Mutations in an antibody Fv against a bacterial anti-sigma factor antagonist

The target is a bacterial anti-sigma factor antagonist: MAVVGRLDAAQAPAAQTFLDRLSGPVVLDCTRLDYISSAGLGVLLKTQKRLMANAGRLRLRGVSRHVRDILVYSGFDQIIEIEAAP

The starting Fv, numbered sequentially along each chain, is: VH: QVQLQQSGPRLVRPSQTLSLTCAISGDSIRSFSVFWSWIRQSPSRGLEWLGRTFPYHPGGDDYAVSVKSRITVNPDTSRNQFTLQLNSVTPEDTALYYCARILLVILDEDEDFAYWGQGTLVTVSS VL: QSALTQPASVSGSPGQSITISCTGTSSNIGYYDEISWYQQHPDKAPKVLLYEVSQRPSGVSSRFSGSKSGNTASLTISGLQAEDQADYHCSSGGIGEEPVFGGGTKLTVL

Backbone model:
């Protein structure tokens, strides 16, 4: 599952609708994700809570340095698994 | 309902430390996704963000470059409150000081992005 | 001097629409979506009108709308009312960035 460009308030509804169809463990390919806003973090948190309620979880793959800094700064690295760089 | 109640002295002498307290009710200071912030307002500079504490995530404190050498924002989790300490004040630090609860993430459309305390006018004068 | 530029004052008549601009740079307004607008009446703390450019909290009238284009964010107030007479502040700051504010705009309703 890939996320491209910006996950912001404009993209959040579509992203949430898509992610809501997924179950079990989910890996997001963030290789092409350039930016994430507070609305985007909301999508990730809602998805993580829903997946964990059903024995799944969210993992992020290919996170850029910029997006990783946002995740660390907001504390999201403590609640969502971010795969290490290869 | 979240409420922020400010307290502290309204007159501080130059070179002393300005110390203000913000008491939180209706939320925990350790809440995920909340920056507990201080902002001041003066006629000459308008609104200025000073800094914040983020007790949920160690190392999440941050301060405005303009005051970074003089400021500390300290959480007190046992009392569910946080303080502002601004050292070596001058008359230019005279301002209306606000504490604020700022959300990083809004999950509920009824949840306010920001709650502000009532404000404390602090005068720095001899 | 404010990092974001707002007009010092604007005015309008009841029933009209007005727009308040907030101009920054490609490094703040032009890049981040964390752009907020606050309304401040005399002797009151600021109150959020909009966050993330155009998102309106519950309880804020739909007469308040927001947008951005390039390095400029805009607050539009339609159907002006006497109660809209206040100071309006914009702010910008991505997660991990130091928040910056505009200098404020005094709106007078004539």
């Amino acid at each position: 599952m890939a996320v491209v460009g910006r996950l912001d308030a404009a993209q959040a509804p579509a992203a949430q609708t898509f992610l809501d169809r997924l179950s079990g463990p989910v890996v997001l390919d963030c290789t092409r994700l350039d930016y994430i806003s507070s609305a985007g973090l909301g999508v990730l948190l809602k998805t993580q809570k829903r997946l964990m309620a059903n024995a799944g979880r969210l993992r992020l793959r290919g996170v850029s340095r910029h997006v990783r800094d946002i995740l660390v700064y907001s504390g999201f690295d403590q609640i969502i698994e971010i795969e290490a760089a290869p | 309902q979240v409420q922020l109640q400010q307290s502290g002295p309204r007159l501080v002498r130059p070179s002393q430390t300005l110390s203000l307290t913000c008491a939180i009710s209706g939320d925990s200071i350790r809440s995920f996704s909340v920056f507990w912030s201080w902002i001041r307002q003066s006629p000459s500079r308008g609104l200025e963000w000073l800094g914040r504490t983020f007790p949920y995530h160690p190392g999440g404190d941050d301060y405005a470059v303009s005051v970074k050498s003089r400021i500390t924002v300290n959480p007190d989790t046992s009392r569910n409150q946080f303080t502002l300490q601004l050292n070596s004040v001058t008359p230019e630090d005279t301002a209306l000081y606000y504490c604020a609860r700022i959300l990083l993430v809004i999950l509920d459309e009824d949840e306010d992005f920001a709650y502000w305390g009532q404000g404390t006018l602090v005068t720095v004068s001899s | 001097q404010s990092a974001l530029t707002q007009p010092a004052s604007v005015s309008g008549s009841p029933g009209q629409s007005i727009t308040i601009s907030c101009t920054g740079t490609s490094s703040n307004i032009g890049y981040y979506d964390e752009i907020s607008w606050y309304q401040q009446h005399p002797d009151k703390a600021p109150k959020v009108l909009l966050y993330e450019v155009s998102q309106r909290p519950s309880g804020v009238s739909s007469r308040f709308s927001g947008s951005k284009s390039g390095n400029t964010a805009s607050l539009t107030i339609s159907g002006l009312q006497a109660e809209d007479q206040a100071d309006y502040h914009c702010s910008s700051g991505g997660i991990g960035e130091e928040p910056v504010f505009g200098g404020g705009t005094k709106l007078t309703v004539l």

Every structure and every verdict on binding here comes from prediction, not measurement.

Taken alone, heavy F54Y may well make the Fv bind more tightly than the starting design, by prediction. This CDR-H2 ring rests against target S74 before and after, and the new hydroxyl hydrogen-bonds to that residue's backbone, a plausible source of the gain. Nearby, heavy H57 trades a hydrogen bond with target D77 for one with the backbone of target V72. This candidate becomes the parent.

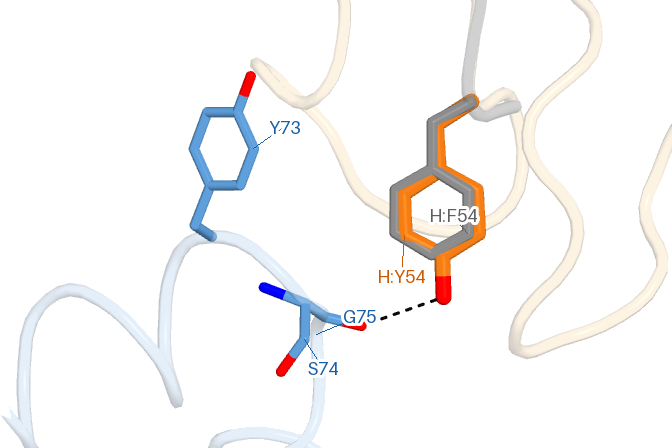
Heavy F54Y beside target Y73, S74 and G75, with the old side chain gray, the new one orange and target residues blue. Only one of the repeated predictions is pictured each time, with dashes for its possible hydrogen bonds; the text follows the consensus of the predictions, so the two can differ.

Predicted affinity after heavy F32Y and light E52A is reduced, so the parent stands. The tyrosine in CDR-H1 still meets target L45, F76 and I79, but brings a hydroxyl to a greasy patch. In CDR-L2, alanine gives up the glutamate's hydrogen bonds to target S37 and the A39 backbone, and only grazes target A9. Either mutation could be responsible.

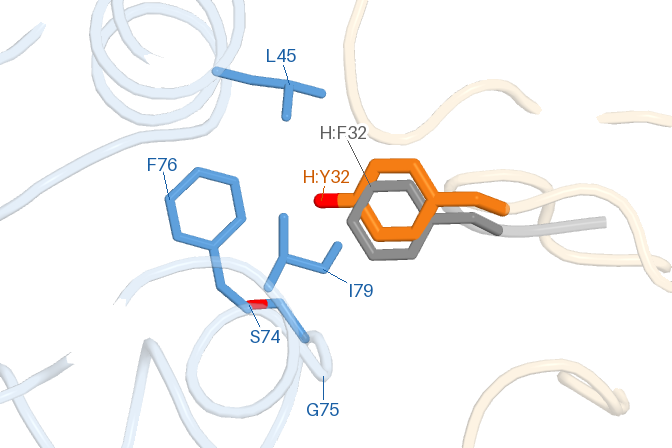
Heavy F32Y with target L45, F76 and I79.

The candidate with light Y32V and light G96L is predicted to bind better, and becomes the parent. Where glycine in CDR-L3 hardly reaches target Y73, leucine lies against target D69, I70 and Y73. Valine in CDR-L1 loses most of the contact with target Y35, and heavy R52 and D62 lose hydrogen bonds to target Y73. The added nonpolar packing may outweigh these losses, though neither mutation is tested alone.

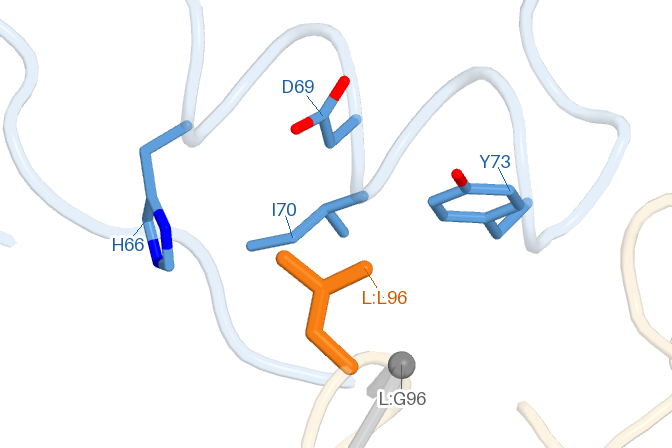
Light G96L with target D69, I70 and Y73.

Modeling suggests that with light V32H and light P57A the Fv retains its affinity. Histidine, like valine, only brushes target R6 and Y35, and light position 57 in CDR-L2 makes no lasting contact as either residue. Both sites seem peripheral, and neither mutation is kept.

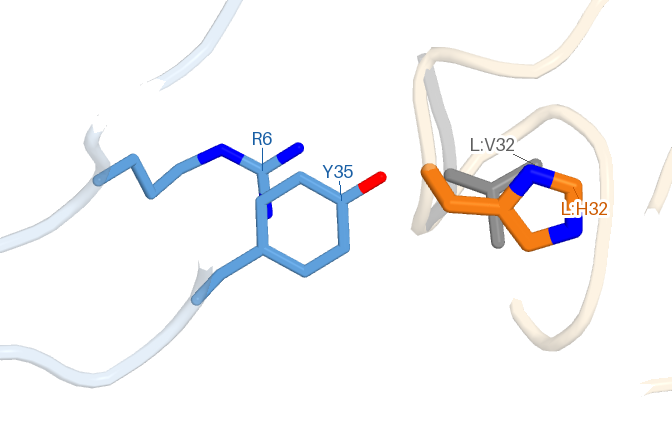
Light V32H with target R6 and Y35.

From what the model says, heavy H57N with heavy L107W likely has no effect on binding. Asparagine keeps the hydrogen bond to the target V72 backbone and adds one to that of Y73. Tryptophan in CDR-H3 extends the leucine's contact with target L45 and K46 to G42 and K49. The contacts do not explain why this wider footprint brings no gain, and the parent stays.

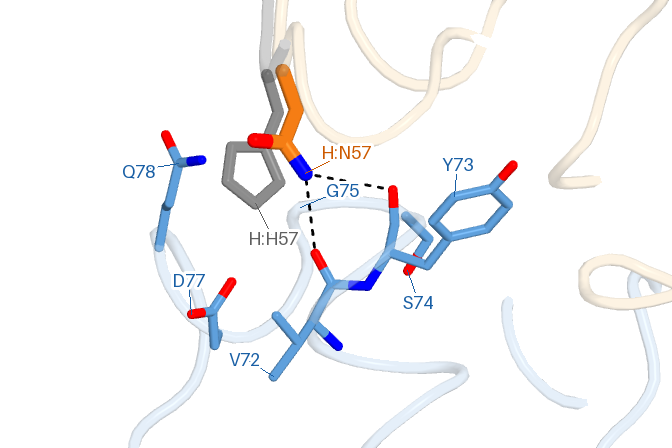
Heavy H57N with target V72, Y73 and G75.

Taken together, heavy F32Y and heavy G60T may well leave modeled binding weaker than the parent's. Heavy position 60 in CDR-H2 only skims target Y73 either way, while the tyrosine keeps the phenylalanine's contacts with target L45, F76 and I79. Both candidates carrying heavy F32Y fall behind, which suggests, without isolating it, that the hydroxyl suits this patch poorly. The pair is dropped.

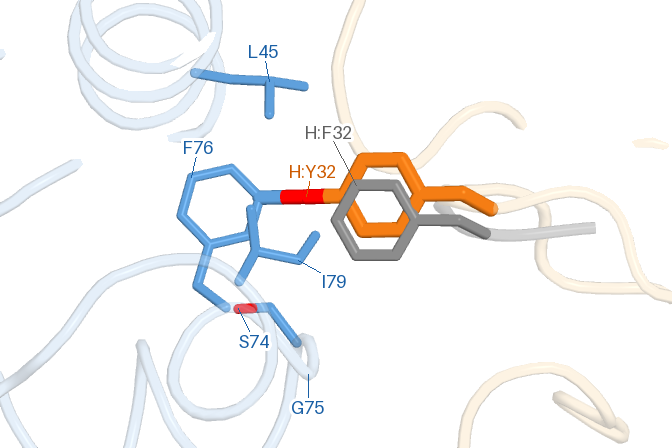
Heavy F32Y with target L45, G75, F76 and I79.

The candidate with heavy S33L and light E34W is expected to bind better. Serine in CDR-H1 has no stable contact, whereas leucine reaches target F76. In CDR-L1, tryptophan exchanges the glutamate's hydrogen bonds to target Y35 and S38 for packing against S38. Burying more nonpolar surface may be the benefit at either site. Both mutations pass into the parent.

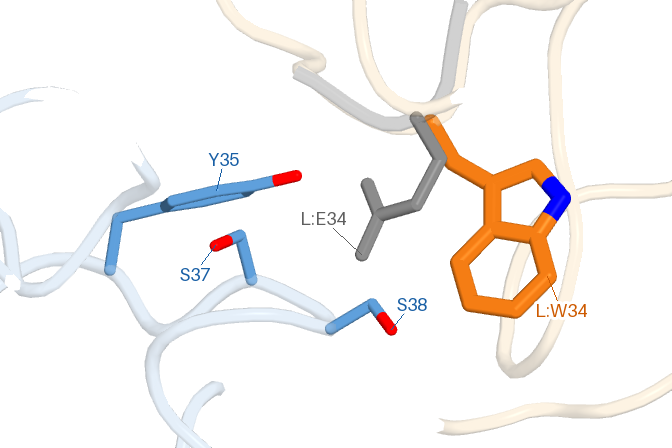
Light E34W with target Y35, S37 and S38.

Modeling suggests that affinity holds steady upon heavy G59Y and heavy L107H. The tyrosine in CDR-H2 settles against target Y73, which glycine scarcely reaches, while histidine keeps the leucine's contact with target L45 but loses K46. A gain and a loss may cancel, or both may be minor. The parent is unchanged.

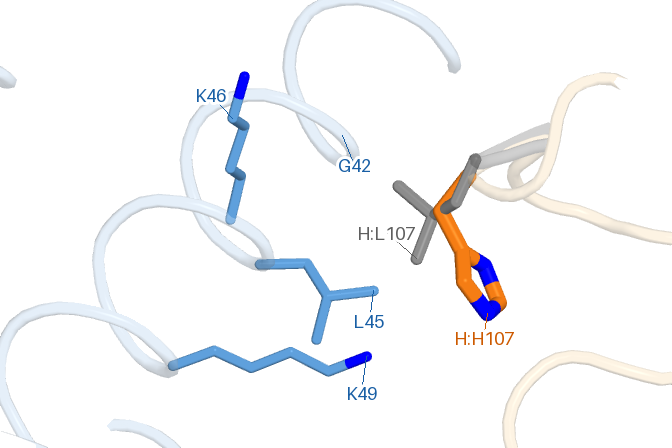
Heavy L107H with target L45 and K46.

According to the model, heavy F32D with heavy L33V likely diminishes binding greatly. In the parent, heavy F32 covers target G75, F76 and I79, and heavy L33 also touches F76. The candidate cannot be placed reliably on the target, so its contacts are unknown. A charge and a shorter neighbor would plausibly fit this hydrophobic patch badly, and neither is kept.

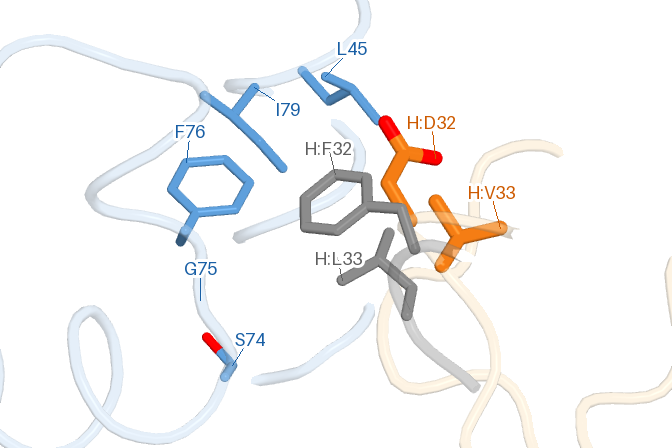
Heavy F32D and heavy L33V with target G75, F76 and I79.

As a pair, heavy L104Q and light D33F may well bind far less tightly than the parent in the model. Glutamine in CDR-H3 keeps its backbone hydrogen bond to target S38 but loses the leucine's packing against target S74. Phenylalanine in CDR-L1 touches target R6 but cannot replace the aspartate's salt bridge, and light Y31 loses its backbone hydrogen bond to the same arginine. Either site could account for the drop, and the parent stands.

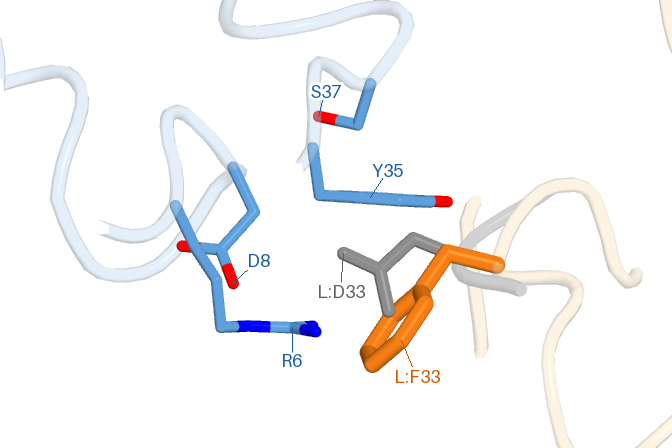
Light D33F with target R6, D8 and Y35.

Computed affinity after light D33E is essentially unchanged. Glutamate preserves the salt bridge to target R6 and the backbone hydrogen bond to target Y35, adds contact with target S37, and still sits near the like charge of target D8. Either acid seems to serve, and the parent keeps aspartate.

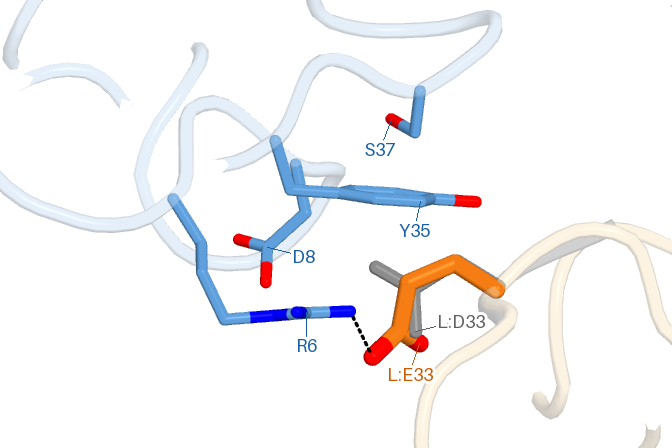
Light D33E with target R6, D8, Y35 and S37.

The candidate with heavy H57Y and light E52T is predicted to bind far worse. Tyrosine lies against target V72 and Y73, abandoning the histidine's contact with target G75 and hydrogen bond to Q78. Threonine, probably too short, loses the glutamate's hydrogen bonds to target S37 and the backbones of A9 and A39. The salt bridge from light D33 to target R6 also disappears. These lost polar contacts may jointly explain the result, and both mutations are dropped.

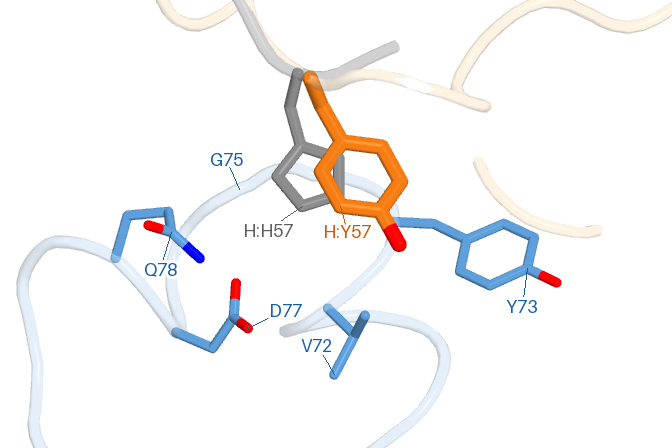
Heavy H57Y with target V72, Y73, G75 and Q78.

Modeling suggests that upon heavy L104H and heavy L107Y the Fv loses much of its affinity. The contacts do not explain this. Histidine meets target S38 and S74 as leucine does, and tyrosine keeps target L45 and K46 while adding G42. Both candidates with a polar side chain at heavy position 104 fare badly, hinting at a cost of burying it, but each carries another mutation. The parent stays.

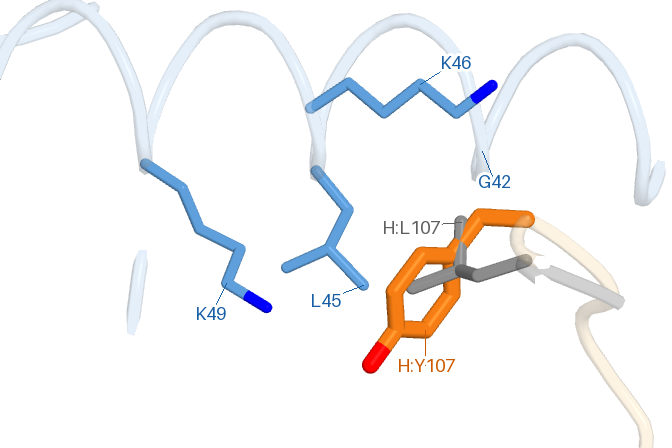
Heavy L107Y with target G42, L45 and K46.

From what the model says, heavy L107S with light L96F likely weakens binding sharply. Serine loses the leucine's hold on target L45 and K46. Phenylalanine keeps target I70 and Y73 but loses D69, and neighboring light I95 comes off target Y73. Too little bulk at one site or too much at the other could be the cause. Neither mutation is carried forward.

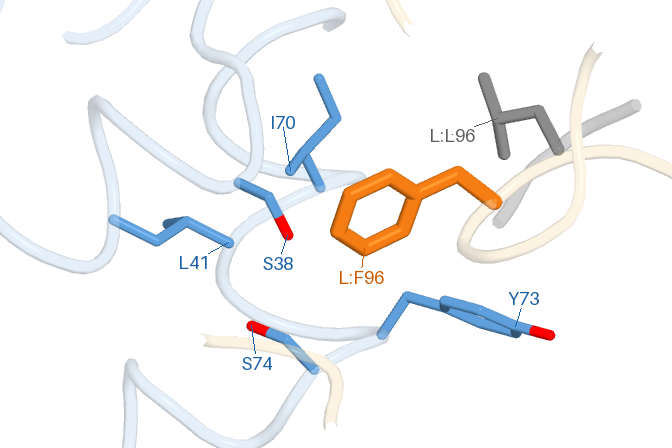
Light L96F with target I70 and Y73, the old binder laid onto the new pose.

In combination, heavy F32Q and light W34L may well leave predicted binding far weaker than the parent's. They remove the aromatic rings that rest on target G75, F76 and I79 and on target S38, respectively. No dependable structure of the complex emerges, so blaming lost packing is only an inference. The candidate is set aside.

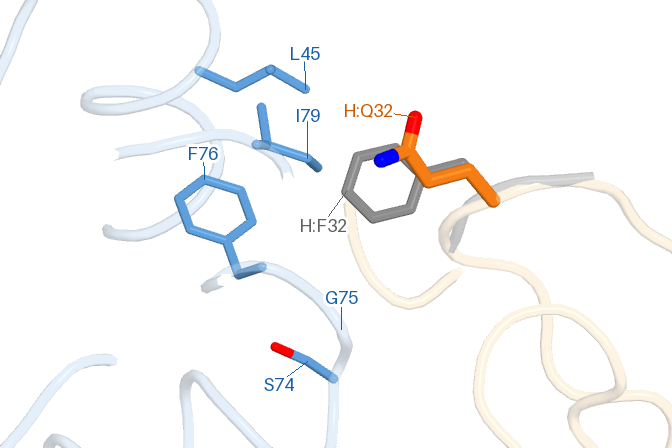
Heavy F32Q with target G75, F76 and I79.

The best design carries heavy S33L and F54Y with light Y32V, E34W and G96L, and is predicted to bind far better than the start, with a confidently modeled interface: VH: QVQLQQSGPRLVRPSQTLSLTCAISGDSIRSFLVFWSWIRQSPSRGLEWLGRTYPYHPGGDDYAVSVKSRITVNPDTSRNQFTLQLNSVTPEDTALYYCARILLVILDEDEDFAYWGQGTLVTVSS VL: QSALTQPASVSGSPGQSITISCTGTSSNIGYVDWISWYQQHPDKAPKVLLYEVSQRPSGVSSRFSGSKSGNTASLTISGLQAEDQADYHCSSGGILEEPVFGGGTKLTVL

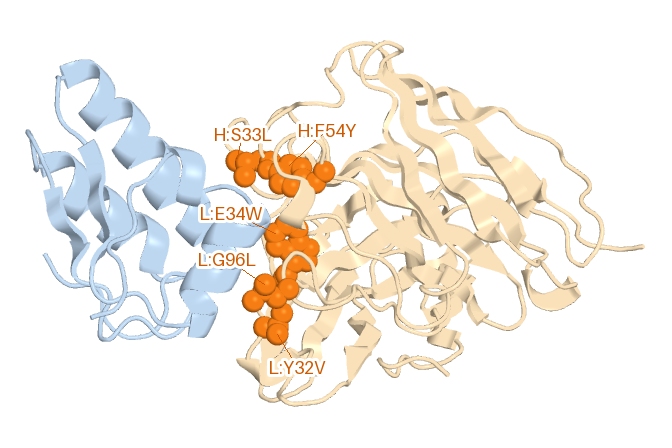
The final complex, with the target pale blue, the binder pale orange and side chains that differ from the start as orange spheres.

The predictions favor hydrophobic side chains against the target's helices: heavy F32 and L33 around target F76, light I95 and L96 on target I70 and Y73, and heavy L104 and V105 on target S74 and L41, respectively. Heavy position 107 appears to need enough bulk to reach target L45, with no sign that anything larger than leucine helps. Light W34 against target S38 belongs to a favored pair. Heavy Y54, with its hydrogen bond to the target S74 backbone, is the only gain traced to a single mutation.

They also favor keeping the polar anchors: an acid at light position 33 for target R6, light E52 for target S37 and the A9 and A39 backbones, and a compact hydrogen-bonding residue at heavy position 57. They argue against polar or charged groups at heavy position 32, polar ones at heavy 104, shortening light E52 or heavy L107, and placing tyrosine at heavy 57 or phenylalanine at light 33 or 96. All of these cautions rest on paired mutations.